The target is a bacterial nucleotidyltransferase family protein: MAEYTRPAAWDDVKLLARYLDEAGVRWALIGGYAIAAHGFVRFSEAVDILVDPSTENAKRWIAALARLPDGATRELVGEEDVFEREGPYAIRVNDEFTIDVMPSACGHGWAELEPYVEERFIDGVRLRVLGLEGLLKTKEGMRDKDRADAAVLRAALDALRSAK

The starting design is a 69-residue minibinder: SLPKFFKENLIKAPDDFDFDDQEDIKKLAIKYAKKEGLEKELEEKDINVLMLIEDKDGNPLLISQRFKK

Predicted starting complex, target first:
Amino acid sequence: MAEYTRPAAWDDVKLLARYLDEAGVRWALIGGYAIAAHGFVRFSEAVDILVDPSTENAKRWIAALARLPDGATRELVGEEDVFEREGPYAIRVNDEFTIDVMPSACGHGWAELEPYVEERFIDGVRLRVLGLEGLLKTKEGMRDKDRADAAVLRAALDALRSAK
Amino acid sequence: SLPKFFKENLIKAPDDFDFDDQEDIKKLAIKYAKKEGLEKELEEKDINVLMLIEDKDGNPLLISQRFKK
Repeated sequence: MAEYTRPAAWDDVKLLARYLDEAGVRWALIGGYAIAAHGFVRFSEAVDILVDPSTENAKRWIAALARLPDGATRELVGEEDVFEREGPYAIRVNDEFTIDVMPSACGHGWAELEPYVEERFIDGVRLRVLGLEGLLKTKEGMRDKDRADAAVLRAALDALRSAK
Repeated sequence: SLPKFFKENLIKAPDDFDFDDQEDIKKLAIKYAKKEGLEKELEEKDINVLMLIEDKDGNPLLISQRFKK
């Protein structure tokens, strides 16, 4: 594939997190990279983020992502109310790597999931990461990868509760 | 309701379309851009092609596909 988009790596996640935080975006890492951030072996090609769906926050993450090498959100300027109405369930931004931007996961919106956001550090970089209980809620789907992720998350939560 | 742009650009994905295959995404974006008369822009400019694609469950996904050069 002579495409400009490649699988994400941890350097991409760290760069994305820095740009989002510098712009004051209300966000959390979810999906495979969030599972990996909790210390599990989990390969992911895309970086999935959950965002506050407000127009104000969309102006911030559109601007933040425009700093990525390809500037793949620039054409979204003027479309900042994309998640405040019956819009797409996600926006897939195919820059040098893929970012999936979501206002909700498995029917759970930002307001419900925000209390589960935790701080994690990867190579000294602060990441806003959805915690294990929040992540489990996002894995209620019937896809094989969702069931596998849910099993890992359930086992981790059970182990933590049992280790007391 | 969907914003006007998104309602006017909803595309049904081909039956065998793989939403995780970047080549499928790129081919569809090129086809869509040519249909919309953007072939010259694809060849001469840095552009994003915005596609609103309906998945198999009927849920709209917006893809911003970057083309450079």

The binder's third strand pairs, backbone to backbone, with target residues Tyr89 through Asn94. Its second strand lies against the target helix carrying Ala72, Glu75 and Leu76, and its first helix reaches the target's N-terminus. All structures and binding outcomes here are predictions, not measurements. Below, mutated residues are the binder's and their contact partners are the target's.

## Variant 1

Asn48 hydrogen-bonds to Ala72 and Glu75, Ser64 to Ala72, and Arg66 to Asp70. Consider Asn48→Ala, Ser64→Trp and Arg66→Lys, which together are predicted to worsen binding. No reliable pose emerges; lost hydrogen bonds or tryptophan's bulk could be responsible.

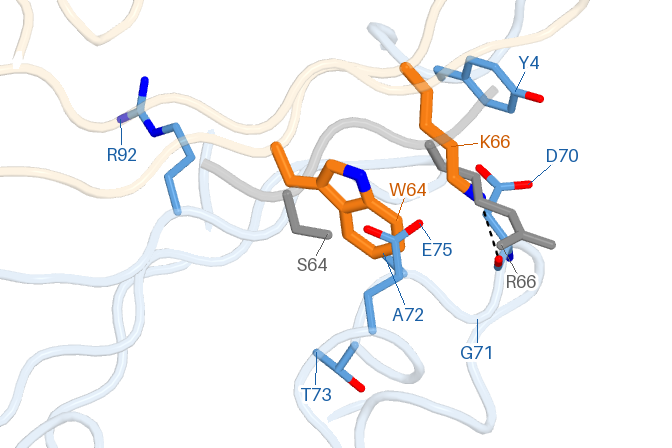
Ser64→Trp and Arg66→Lys near target Asp70, Ala72 and Arg92, with old side chains gray, new ones orange and target residues blue. The close-ups each come from a single predicted structure, whose polar contacts are dashed; the text goes by what most predictions agree on, which may be fewer bonds.

## Variant 2

Phe5 grazes Glu79, Asp20 salt-bridges Arg92, Pro60 rests on Pro88, and Ser64 bonds to Ala72. Under Phe5→Leu, Asp20→Asn, Pro60→Lys and Ser64→Leu, predicted affinity rises, and all four carry forward.

Leu5 makes no lasting contact, Asn20 hydrogen-bonds to Arg92, and Lys60 keeps proline's contacts. Leu64 preserves the strand pairing while nestling against Ala72, Thr73, Leu76 and Val93. Filling this largely nonpolar patch plausibly helps, though no mutation is isolated.

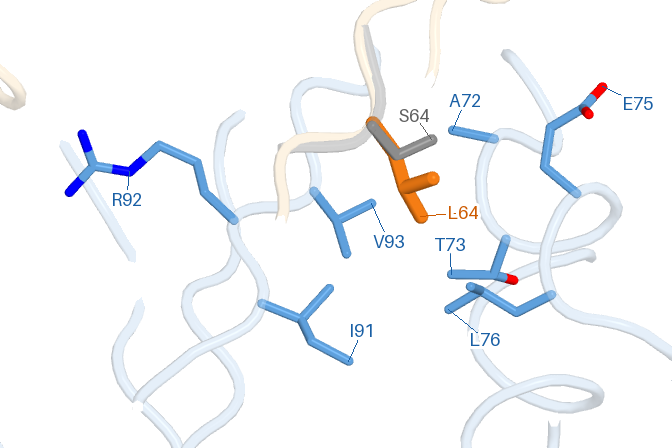
Ser64→Leu among target Ala72, Thr73, Leu76 and Val93.

## Variant 3

Leu5 is free, Phe19's backbone bonds to Arg92, Leu64 fills its patch, and Gln65 bonds to Asn94. Per the model, Leu5→Ile, Phe19→Gly, Leu64→Trp and Gln65→Ser probably impair recognition severely. The pose is uncertain. Both Trp64 variants lose ground, suggesting too little room for an indole.

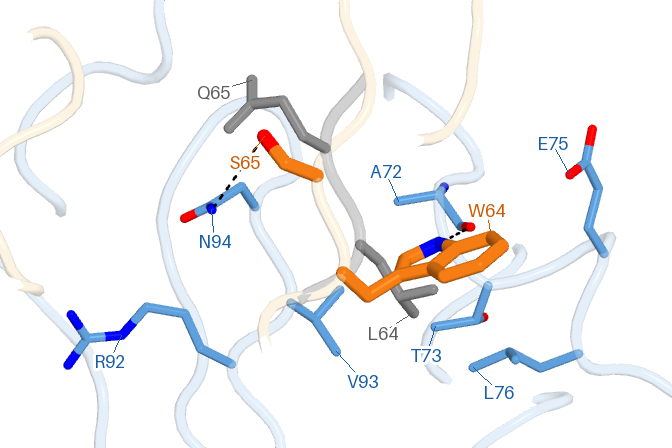
Leu64→Trp and Gln65→Ser near target Thr73, Leu76 and Asn94.

## Variant 4

Phe6 leans on Pro88, Leu52 skims it, and Arg66 holds Asp70. With Phe6→His, Leu52→Glu and Arg66→Lys in place, the binder is predicted to fall far below the best design so far. It docks unconvincingly, perhaps because polar replacements unsettle its sheet or lysine cannot reproduce arginine's hydrogen bonding.

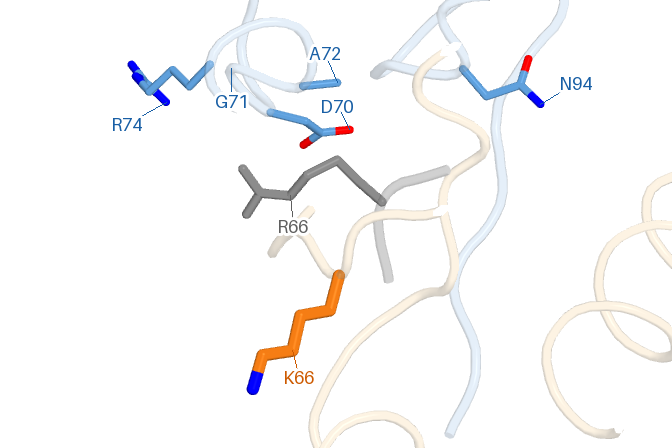
Arg66→Lys overlaid on the earlier pose, near target Asp70 and Arg74.

## Variant 5

Ser1 and Leu42 lack steady contacts, Leu61 touches Tyr89 and Ala90, and Gln65 holds Asn94. Consider Ser1→Arg, Leu42→Ile, Leu61→Arg and Gln65→Lys, which are expected to weaken binding greatly. Without a dependable pose, the cause stays open, though the two pairing-strand mutations are natural suspects.

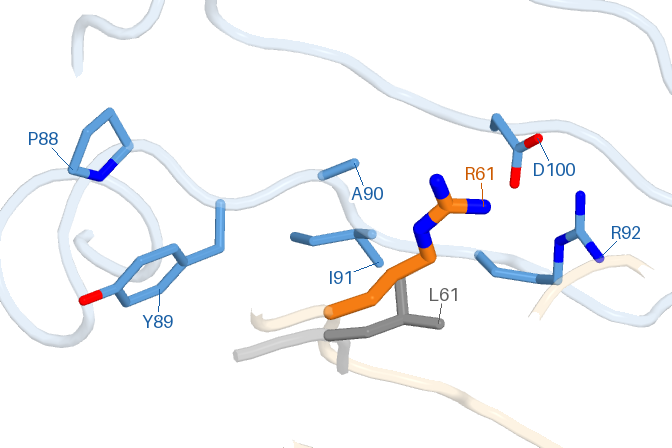
Leu61→Arg near target Tyr89, Ala90, Arg92 and Asp100.

## Variant 6

Leu42 is off the interface, Lys60 touches Pro88, and Lys68 salt-bridges Asp70. Under Leu42→Lys, Lys60→Val and Lys68→Arg, computed affinity drops.

Lys42 stays clear, Val60 keeps the same contacts, and Arg68 retains the bridge while meeting Tyr4. The binder's Gln22 loses its hydrogen bonds to Asn94 and Thr98, which may contribute.

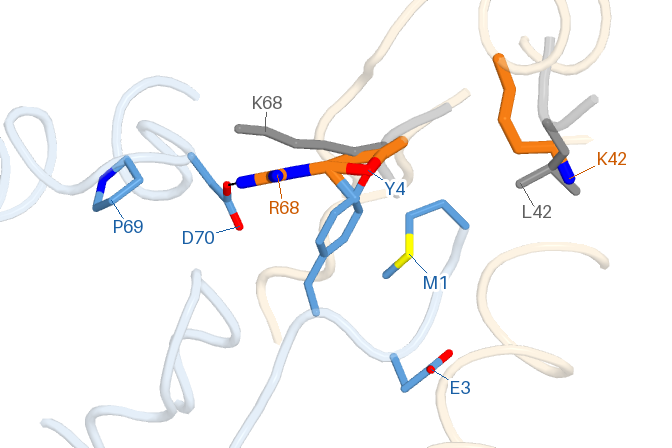
Lys68→Arg and Leu42→Lys near target Met1, Tyr4 and Asp70.

## Variant 7

Glu43 brushes Met1, and Lys68 pairs with Asp70. Per the model, Glu43→Lys and Lys68→Asn probably damage recognition badly. No trustworthy pose remains. Short, neutral asparagine cannot make the salt bridge, a plausible cost.

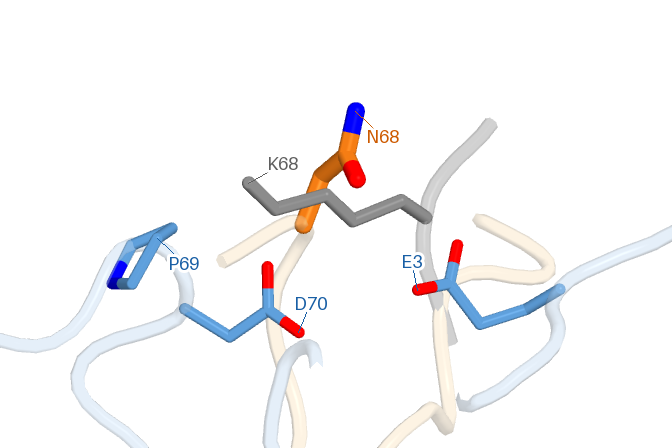
Lys68→Asn overlaid on the earlier pose, near target Pro69 and Asp70.

## Variant 8

Phe19 holds Arg92 through its backbone, and Asn59 lies against Tyr89. With Phe19→Asn and Asn59→Lys in place, the binder is predicted to outperform the best design so far, and both stay.

Asn19 keeps the backbone bond and adds a hydrogen bond to Tyr89, which Lys59 still touches. An amide offers polar bonding that a phenyl ring cannot, possibly explaining the gain.

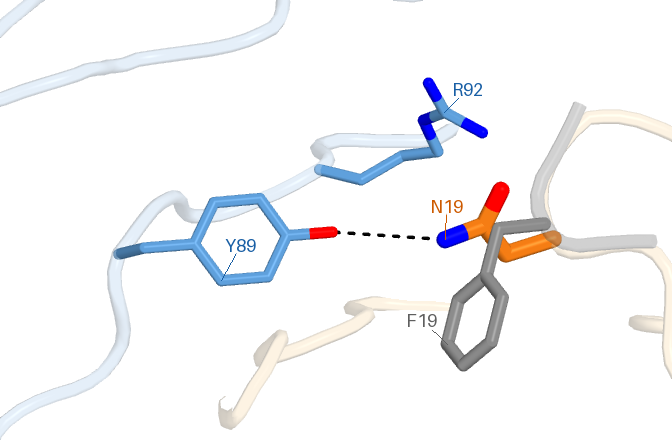
Phe19→Asn beside target Tyr89 and Arg92.

## Variant 9

Leu5 grazes Glu79, Leu61 contacts Tyr89 and Ala90, and Gln65 bonds to Asn94. Consider Leu5→Val, Leu61→Lys and Gln65→Asp, which are predicted to improve binding. All three carry forward.

The pose shifts. Val5 sits free, Lys61 salt-bridges Asp100 despite nearby Arg92, and Asp65 hydrogen-bonds to Tyr4 and Asn94. The binder's Lys7 gains a bridge to Glu79, while its Asn19 and Lys59 lose their contacts. The new charge pairs may outweigh those losses.

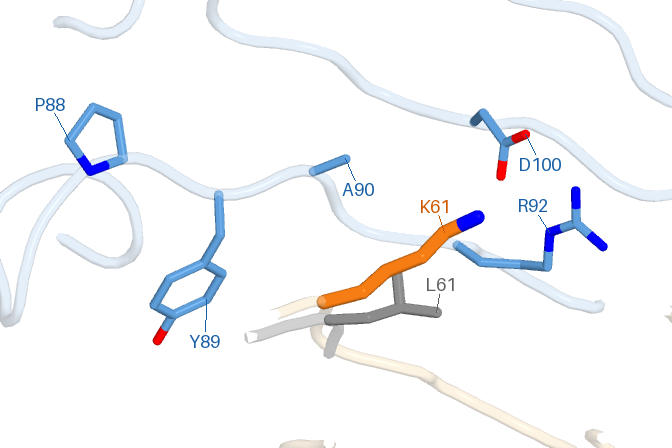
Leu61→Lys near target Ala90, Arg92 and Asp100.

## Variant 10

Lys4, Glu8 and Glu43 make no persistent target contact. Under Lys4→Ile, Glu8→Gly and Glu43→Lys, modelled affinity climbs, and this becomes the best design so far.

The new residues also stay off the target, so their contacts do not explain the gain. Elsewhere, binder Asn19 and Asn20 regain Arg92, and Gln22 trades its hydrogen bonds for one to Thr5. Tolerance of Lys43 here points toward Asn68 as variant 7's problem.

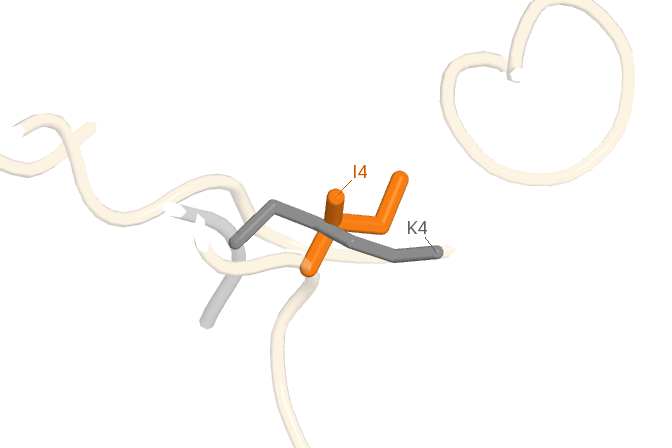
Lys4→Ile, with no target residue close enough to draw.

## Variant 11

Asn48 bonds to Glu75, Leu64 sits against Thr73 and Leu76, and Asp65 bonds to Asn94. Per the model, Asn48→Ser, Leu64→Ser and Asp65→Gln probably impair recognition sharply. The binder finds no convincing placement. Serine would leave the patch at position 64 underfilled, one likely contributor.

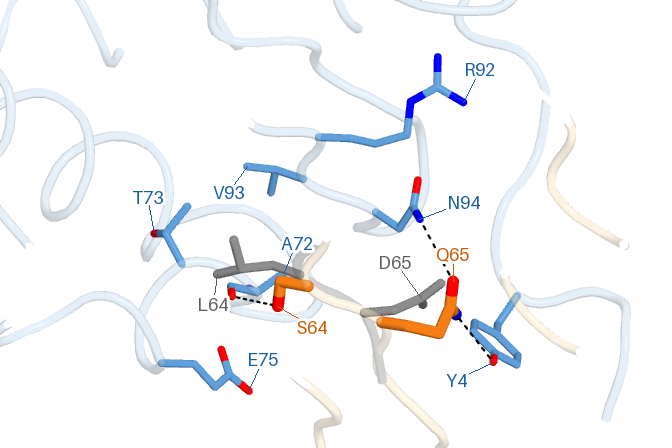
Leu64→Ser and Asp65→Gln near target Thr73, Val93 and Asn94.

## Variant 12

Val5 now touches Glu75, Asp65 holds Asn94, and Phe67 rests against Glu3 and Tyr4. With Val5→Gly, Asp65→Met and Phe67→Glu in place, the binder is expected to trail the best design so far by a wide margin. Its pose is unresolved. Methionine is poor at hydrogen bonding, and Glu67 might repel the target's Glu3.

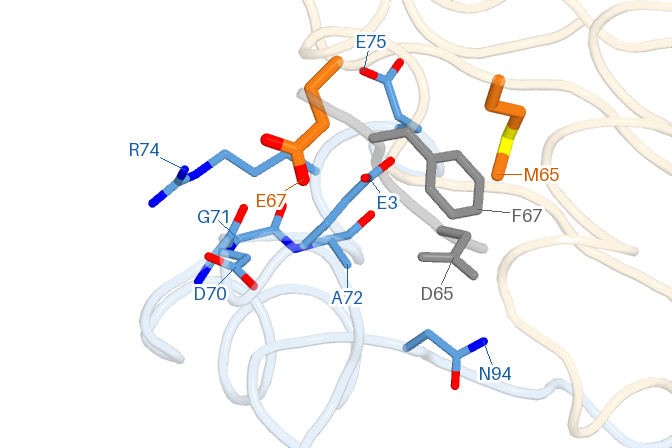
Asp65→Met and Phe67→Glu overlaid on the earlier pose, near target Glu3 and Asn94.

## Variant 13

Leu50 contacts Leu76, Lys61 lies on Ala90 near Arg92, and Asp65 holds Asn94. Consider Leu50→Pro, Lys61→Glu and Asp65→Gln, which are predicted to worsen binding greatly.

Pro50 only skims Glu75. Glu61 salt-bridges Arg92 but approaches the like-charged Asp100, and Gln65 still bonds to Asn94. Binder Gln22 releases Thr5. Proline may distort the strand as well as giving up a hydrophobic contact.

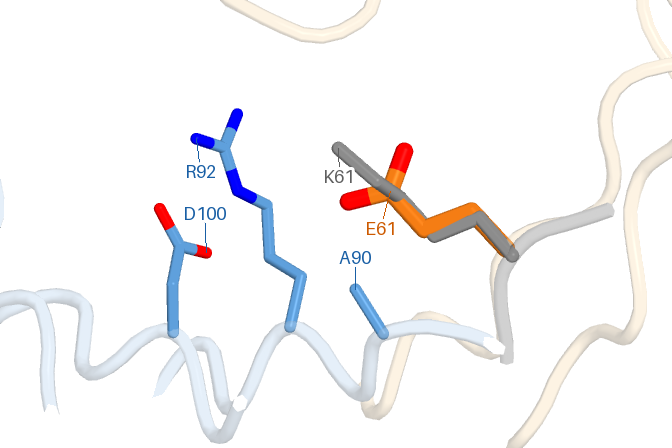
Lys61→Glu near target Ala90, Arg92 and Asp100.

## Variant 14

Leu52 leans on Tyr89, and Asp65 bonds to Asn94. Under Leu52→Ala and Asp65→Gly, predicted affinity falls steeply.

Ala52 hardly reaches Tyr89, Gly65 only brushes Ala72 and Asn94, and binder Lys7 loses Glu79. New bonds from binder Asn20 and Gln22 apparently cannot compensate for the trimmed side chains.

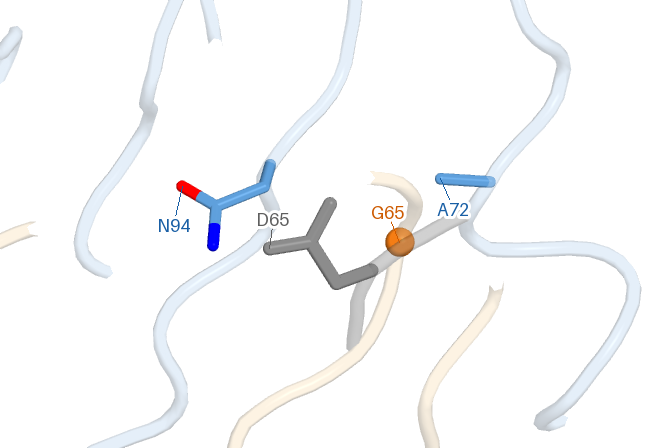
Asp65→Gly beside target Ala72 and Asn94.

## Variant 15

Asn20 bonds to Arg92, and Lys60 lies along Tyr89. Per the model, Asn20→Ser and Lys60→Asp probably undermine recognition severely. No firm pose is found. Serine may be too short for Arg92, and aspartate may be repelled by the target's Glu86.

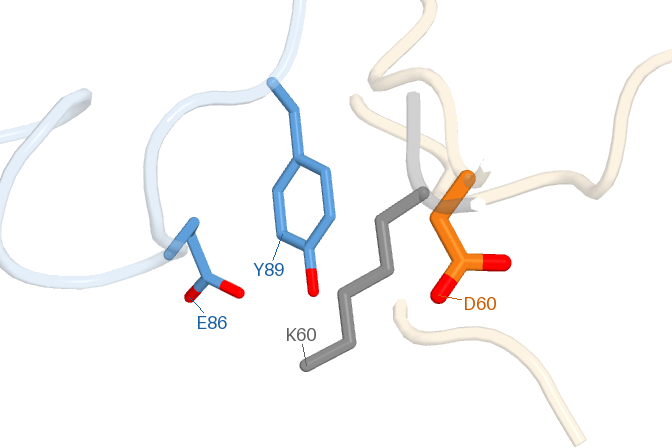
Lys60→Asp near target Glu86 and Tyr89.

## Variant 16

Glu23 bonds to Tyr4, Leu50 meets Leu76, and Phe67 covers Glu3 and Tyr4. With Glu23→Lys, Leu50→Ile and Phe67→Asn in place, the binder is predicted to do far worse than the best design so far. Docking is unreliable, perhaps because two of the mutations disturb its grip on Tyr4.

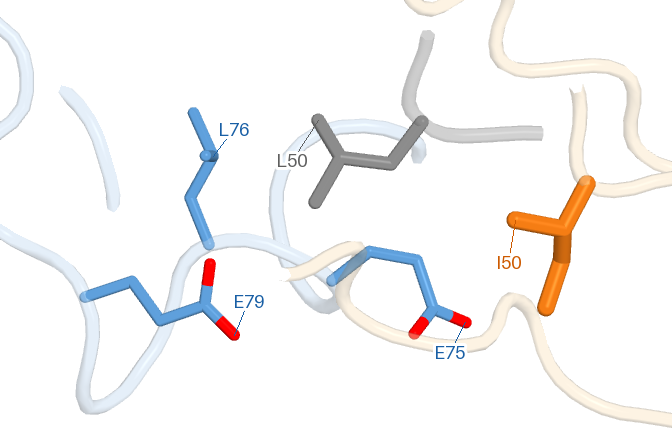
Leu50→Ile overlaid on the earlier pose, near target Glu75, Leu76 and Glu79.

## What the target wants

The overall best is variant 10, which also carries the mutations of variants 2, 8 and 9. It has a confidently modelled interface and is predicted to bind far better than the start: SLPIVFKGNLIKAPDDFDNNDQEDIKKLAIKYAKKEGLEKELKEKDINVLMLIEDKDGKKKLILDRFKK

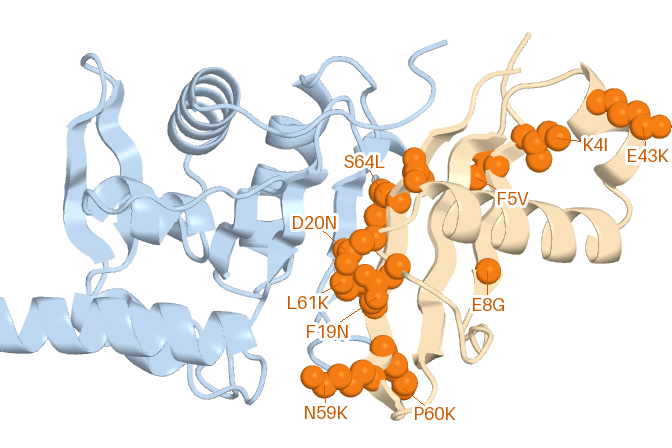
The final complex, target pale blue and binder pale orange, with side chains that differ from the start as orange spheres.

The predictions favor a strand whose residues 62 and 64 pair with the target's Ala90, Arg92 and Asn94. Around it they favor medium hydrophobic side chains: Leu64 against Thr73 and Leu76, Leu50 against Leu76, and Leu52 and Leu62 against Tyr89. Phe67 supplies a ring beside Tyr4.

At the polar rim, they favor Asp65 for Asn94, Arg66 for Asp70, Asn20 for Arg92, Asn48 for Glu75, and lysines at 60 and 61. Binder Lys7 and Lys26 complement the target's Glu79 and Glu3.

They disfavor tryptophan or serine at 64, proline at 50, shrinking 52 or 65, and acids at 60, 61 or 67. Because mutations always came in groups, each preference remains an inference.